The starting design is a 64-residue minibinder that lays its second strand alongside a strand of its target, a CHRD domain-containing protein.

Target sequence: MASFTARLRGRNEVPPVRTNATGFAVFQEIRRRRHLENENNMDNGRNMENGNNRNHGRRRNAQLRFRLSLRNIRRVTGANIHLGRPGQNGPIVATLFGPSAQGVSFRRGVITGTLRRGDLVGPLAGRSIDALIREIERGNAYVNVQTREHPNGEIRGQIR

Starting binder: MILELPAEAAEELIEQGLADEHPDWILHIINDQKETPERLIIEAPPDITEEEVREYLRSRYGIL

Co-folded model of the target and the binder:
Amino acid sequence: MASFTARLRGRNEVPPVRTNATGFAVFQEIRRRRHLENENNMDNGRNMENGNNRNHGRRRNAQLRFRLSLRNIRRVTGANIHLGRPGQNGPIVATLFGPSAQGVSFRRGVITGTLRRGDLVGPLAGRSIDALIREIERGNAYVNVQTREHPNGEIRGQIR
Amino acid sequence: MILELPAEAAEELIEQGLADEHPDWILHIINDQKETPERLIIEAPPDITEEEVREYLRSRYGIL
Repeated sequence: MASFTARLRGRNEVPPVRTNATGFAVFQEIRRRRHLENENNMDNGRNMENGNNRNHGRRRNAQLRFRLSLRNIRRVTGANIHLGRPGQNGPIVATLFGPSAQGVSFRRGVITGTLRRGDLVGPLAGRSIDALIREIERGNAYVNVQTREHPNGEIRGQIR
Repeated sequence: MILELPAEAAEELIEQGLADEHPDWILHIINDQKETPERLIIEAPPDITEEEVREYLRSRYGIL
């Protein structure tokens, strides 16, 4: 079970944003195992002795639990995962919050949820959560939080 | 103290935006599924009662 984090700061935006807002994100990989014993007994198949060869589909059912903590940020209109390396701006691939037209302010706040197959968009649309995890492991994914004042992002952090 | 808002109240508060008049309250948003409203939970210090939070939300935002 893998775990990933991101520290969100204005200085990580491209171009940098001056702000007192901060954030911290935690992602935890969740894997489903229940159907393996029921449907993976394929006595009519040649993989029965390897047991786990038929588990490729189960790994495609990975989910990613997230917790995004925010401090001192006003009028948050969205929070998203993007593809991109530090210093680069890239496309949205998952939404953690929003869009919210008016925006929600947090002196202290926490946004939680779970990303599942079907929740990915943009370049990863239709792909499994494992595809997003691979981009995270390659250092090619970041969290970005948009606000009314900074519609392209106020705080950002690479997921690692 | 933990108070989860009903779905319609949560949706309306998210649209209005929560003022930062209570910096010691924690606003939890649970965004777990597409096409369902976010769930909203207010966590306040132990000396704040549920009725105090409800009265604040009612008087300030017209919800609950």

Binder residues L27, I29 and N31 form backbone hydrogen bonds along target R108, V110 and T112. The binder's L27 side chain rests on target F106, and its I29 on target F97, F106 and I111. Nearby, binder I14 meets target V104, and binder D20 forms a salt bridge with target R74.

All structures and effects on binding here are computed, not measured. Each step makes substitutions in the template, the best binder so far, and target residues are always marked as such.

Loop residue E38 only grazes target F97 and G98. Does E38→Y enhance binding? Yes, it is predicted to, and this variant becomes the template. Y38 lies against target F97 and hydrogen-bonds to the backbone of target G98. An aromatic ring probably suits the neighboring phenylalanine better than a carboxylate does.

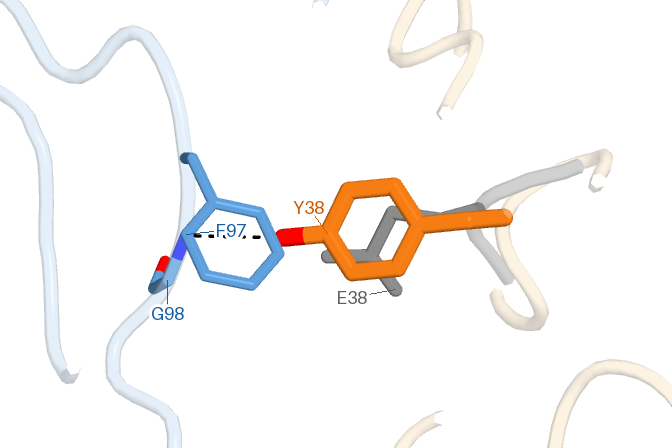
E38→Y beside target F97 and G98, with the old side chain gray, the new one orange and target residues blue. Throughout, dashed lines are the polar contacts of just the one model drawn; the description keeps to bonds found in a majority of the models.

I29 sits among target F97, F106 and I111, while Y38 engages target F97 and G98. Does the I29→P/Y38→Q variant hold on more tightly? Seemingly not; its predicted grip loosens greatly. The binder cannot be placed reliably. Proline lacks the backbone NH used in strand pairing and glutamine lacks the ring, so either could be responsible.

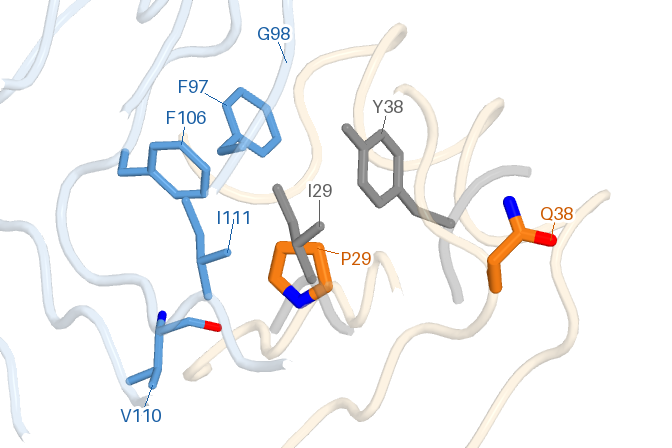
I29→P/Y38→Q with target F97, G98, F106, V110 and I111.

Helix residue I14 touches target V104, loop residue G17 brushes target G103, and D20 now pairs with target R107. Would I14→V/G17→R/D20→L be preferred over the template? No, the template is expected to bind better. None of the new residues keeps a steady contact, so lost packing and the missing salt bridge may both matter.

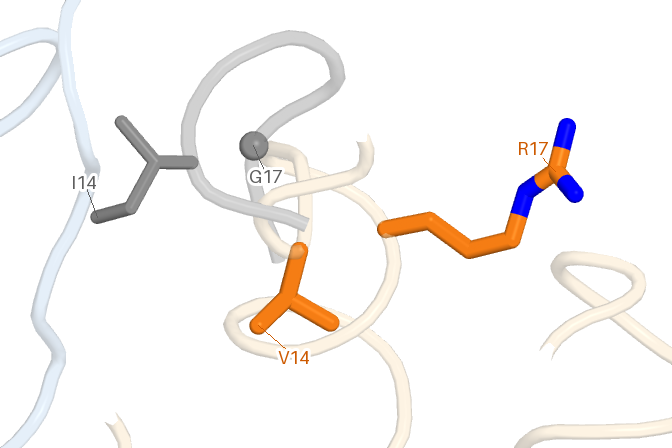
I14→V and G17→R, with the old binder laid onto the new pose.

Loop residue L18 skims target S105, I29 occupies the hydrophobic patch around target F97, and D32 makes a backbone hydrogen bond with target R116. Does L18→S/I29→L/D32→A enhance binding? No, it reduces predicted binding. L29 keeps the same partners, A32 meets target F97, and S18 grazes target V104 and S105. However, D20 and P23 stop resting on target R107, and N31 loses its bond to target L96, suggesting a shifted fit.

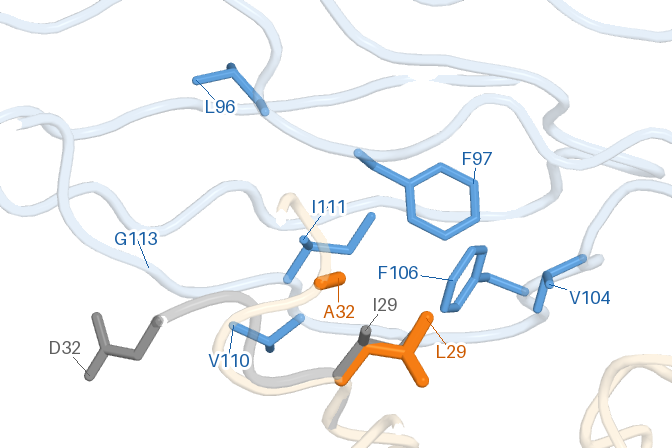
I29→L and D32→A amid target residues including L96, F97, F106 and I111.

H28 leans on target V110, while I29 and Y38 share target F97. Does the H28→N/I29→Q/Y38→Q variant hold on more tightly? Seemingly not; its modelled grip is far looser. No dependable bound arrangement emerges, plausibly because polar amides cover this hydrophobic surface poorly.

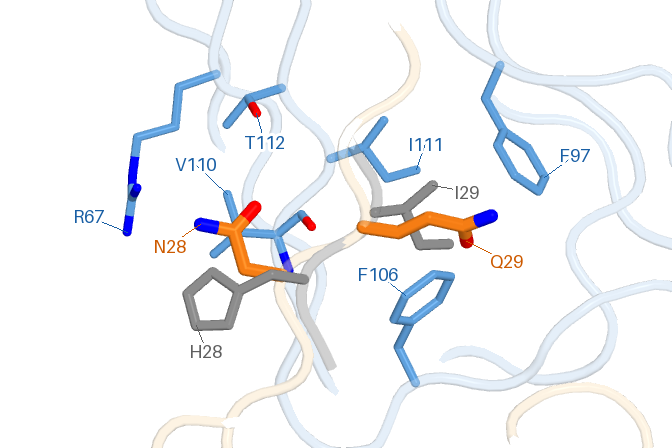
H28→N and I29→Q near target F97, F106, V110 and I111.

Loop residue T36 has no lasting contact with the target. Would T36→G be preferred over the template? No; neither is predicted to bind better, so the template stays. G36 also makes no steady contact, and D32 loses its backbone bond with target R116 at little apparent cost.

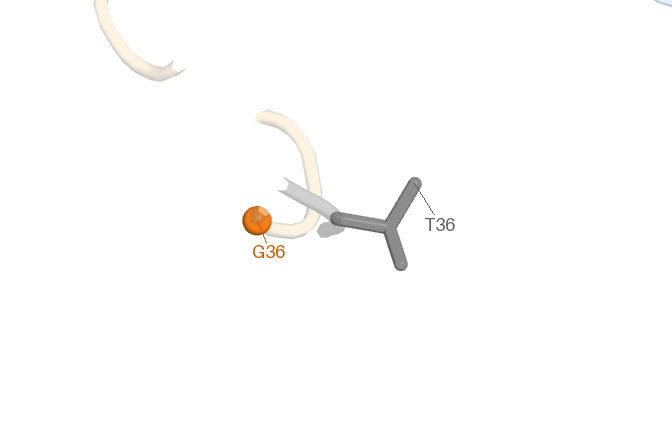
T36→G, with no target residue close enough to draw.

Strand residue I30 lightly brushes target T112. Does I30→T enhance binding? No, computed binding falls, even though T30 gains a hydrogen bond to target T112. The contacts do not explain the loss, though an added hydrogen bond need not repay the cost of displacing water.

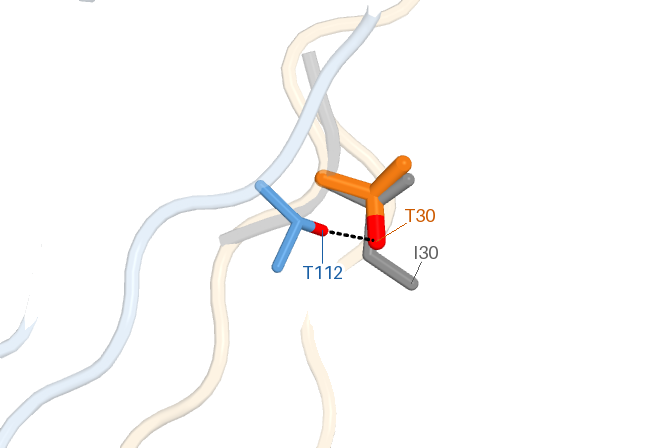
I30→T beside target T112.

In the paired strand, L27 rests on target F106 and N31 bonds to the backbone of target L96. Does the L27→R/N31→L variant hold on more tightly? Seemingly not; its predicted grip weakens sharply, and its placement becomes uncertain. Adding charge at a hydrophobic contact and removing a hydrogen-bonding amide could each contribute.

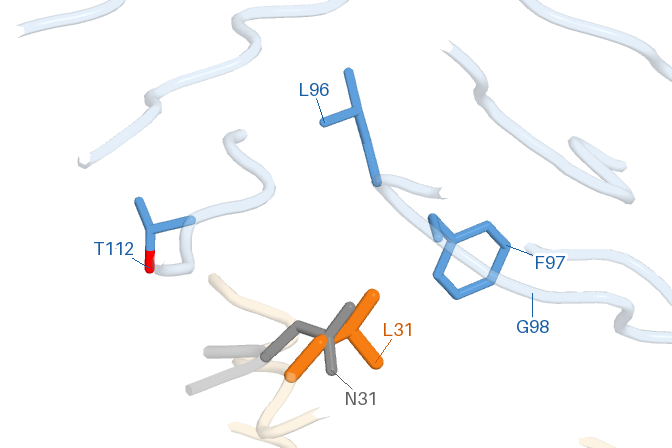
N31→L with target L96, F97, G98 and T112.

L27 lies against target F106, whereas loop residue E35 has no regular target partner. Would L27→Y/E35→D be preferred over the template? Yes, it is predicted to bind better and becomes the new template. Y27 retains the strand pairing and the contact with target F106, while D35 stays unengaged. L18 settles onto target V104 and F106, and D20 onto target S105, although I29 leaves target I111. The ring may improve the local fit, but the substitutions are not tested separately.

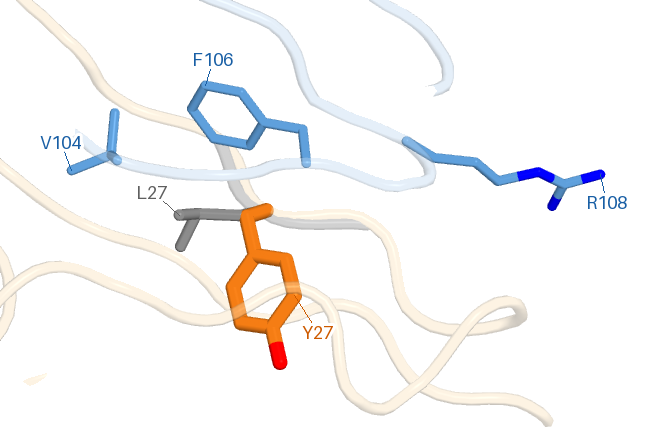
L27→Y with target V104, F106 and R108.

D20 now lies along target S105, F106 and R107, and D24, in the same loop, grazes target R108. Does D20→P/D24→L enhance binding? No, it reduces modelled binding. P20 loses steady contact and L24 remains marginal. I14 and P23 also lose their packing, and L18 a backbone bond with target S105, perhaps because the loop changes shape.

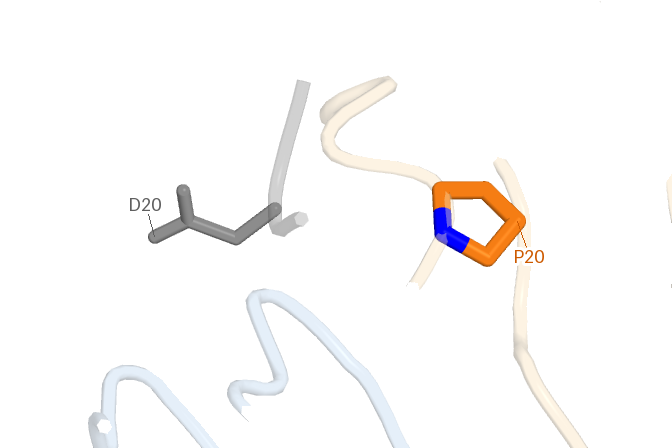
D20→P, with the old binder laid onto the new pose.

I29 contacts target F97 and F106, and Y38 holds target F97 and G98. Does the I29→F/Y38→A variant hold on more tightly? Seemingly not; its computed grip is much looser. F29 additionally reaches target V104, and I14 and Q33 gain contacts, but A38 disengages and L18 leaves target F106. Losing the tyrosine, crowding the strand, or both may outweigh the gains.

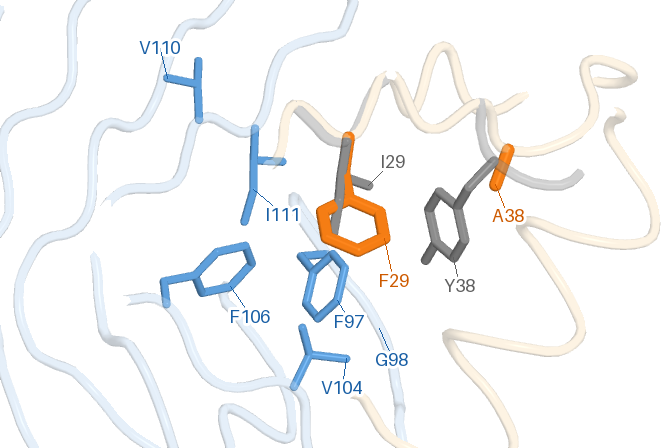
I29→F/Y38→A near target F97, G98, V104 and F106.

D24 makes only glancing contact with target R108. Would D24→Y be preferred over the template? No, the template is expected to bind better. Y24 finds no steady partner, I14 leaves target V104, and L18 and D20 lose contacts with target S105. Aspartate may support the loop's shape or complement the target's nearby positive charge.

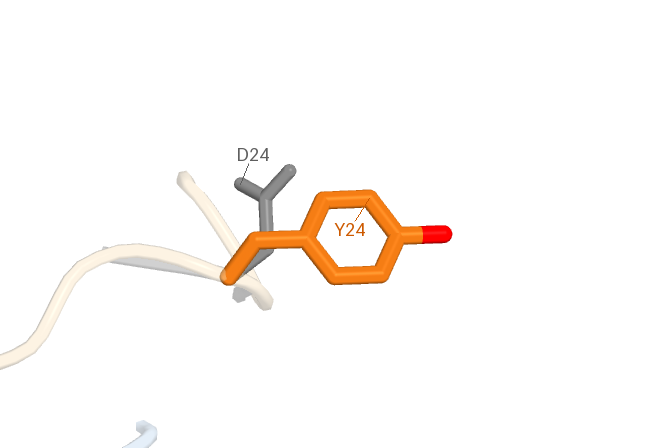
D24→Y, with no target residue near enough to show.

Loop residue D47 has no consistent target contact. Does D47→G enhance binding? No, predicted binding is essentially unaltered, and the template is kept. G47 likewise stays off the interface, which probably explains the tolerance.

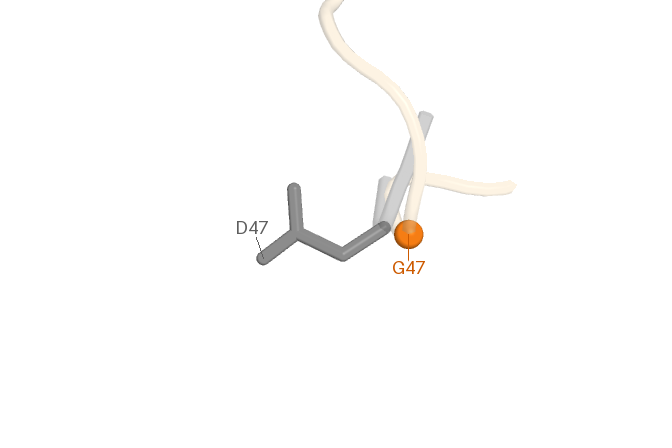
D47→G, with no target residue within drawing range.

I2 and L3 in the first strand and I48 in a loop all lack steady target contacts. Does the I2→K/L3→F/I48→V variant hold on more tightly? Seemingly yes, by the prediction, and it becomes the template. The new residues do not engage the target either, so the contacts leave this gain unexplained.

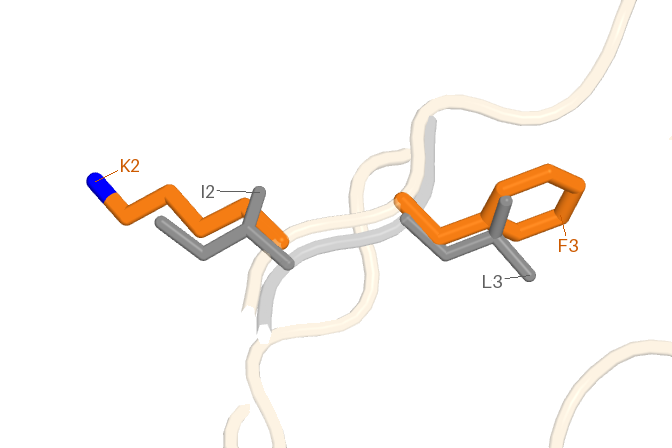
I2→K and L3→F, with no target residue close enough to draw.

Y27 rests against target F106 and pairs with the backbone of target R108 and V110. Would Y27→R be preferred over the template? No, the template is predicted to bind far better. R27 keeps those contacts and adds a hydrogen bond to the backbone of target S105, which D20 no longer rests on. Arginine probably suits a hydrophobic site flanked by target R107 and R108 less well than leucine or tyrosine.

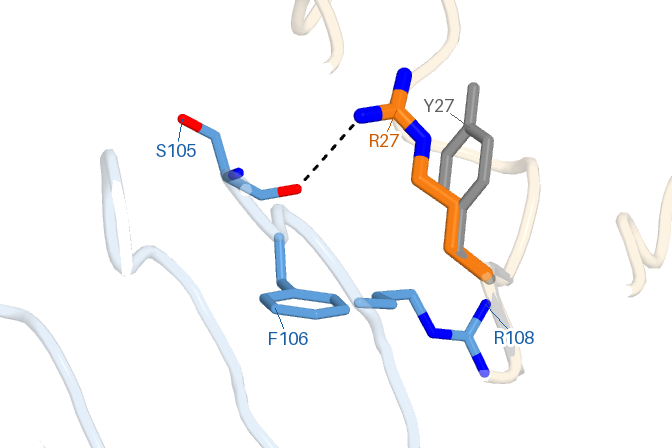
Y27→R with target S105, F106 and R108.

I14 meets target V104, while D32 has a salt bridge with target R65 and a backbone bond with target R116. Does I14→H/D32→L enhance binding? No, it greatly reduces predicted binding. H14 lies against target F97 and S100 instead, and L32 merely brushes target R116. I29 regains target I111, but D20 leaves target F106. Losing both a hydrophobic contact and a charge pair may account for the drop.

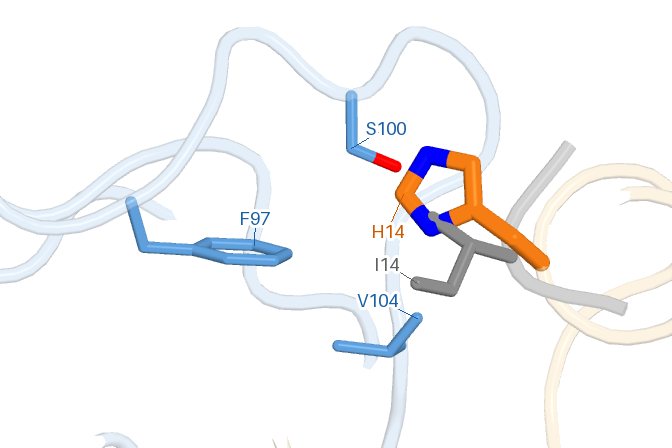
I14→H with target F97, S100 and V104.

The best design overall carries I2→K/L3→F/L27→Y/E35→D/E38→Y/I48→V. It is predicted to bind far better than the starting design, with a confidently modelled interface.

Final binder: MKFELPAEAAEELIEQGLADEHPDWIYHIINDQKDTPYRLIIEAPPDVTEEEVREYLRSRYGIL

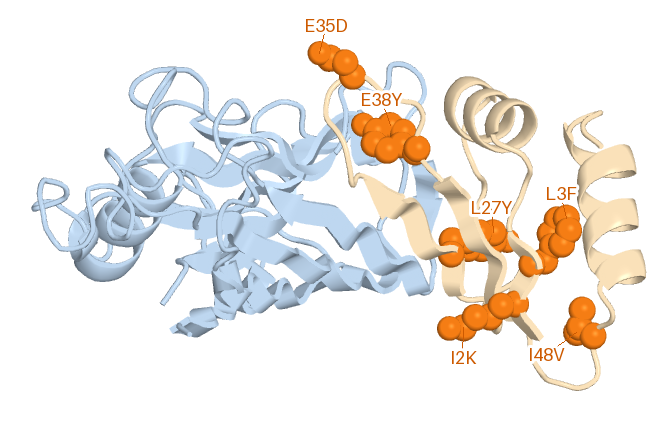
The final complex, with the target pale blue, the binder pale orange and side chains that differ from the start as orange spheres.

The predictions favor a binder whose residues 27 to 31 pair with the backbone of target R108, V110 and T112, while hydrophobic side chains cover target F97, V104 and F106. Tyrosine at binder position 38 has the clearest support, offering both a ring and a hydrogen bond. Position 27 suits tyrosine or leucine, and position 30 does better with isoleucine than threonine. The favored binder also keeps hydrophobic I14, L18 and I29, H28 against target V110, and hydrogen-bonding N31, though these are only changed in combination. Aspartates at 20, 24 and 32 appear to suit the target arginines around the patch.

The predictions disfavor arginine at 27, variants that put proline or a polar residue at 29 or remove the ring at 38, and hydrophobic replacements for those aspartates. Extra contacts alone do not ensure better predicted binding.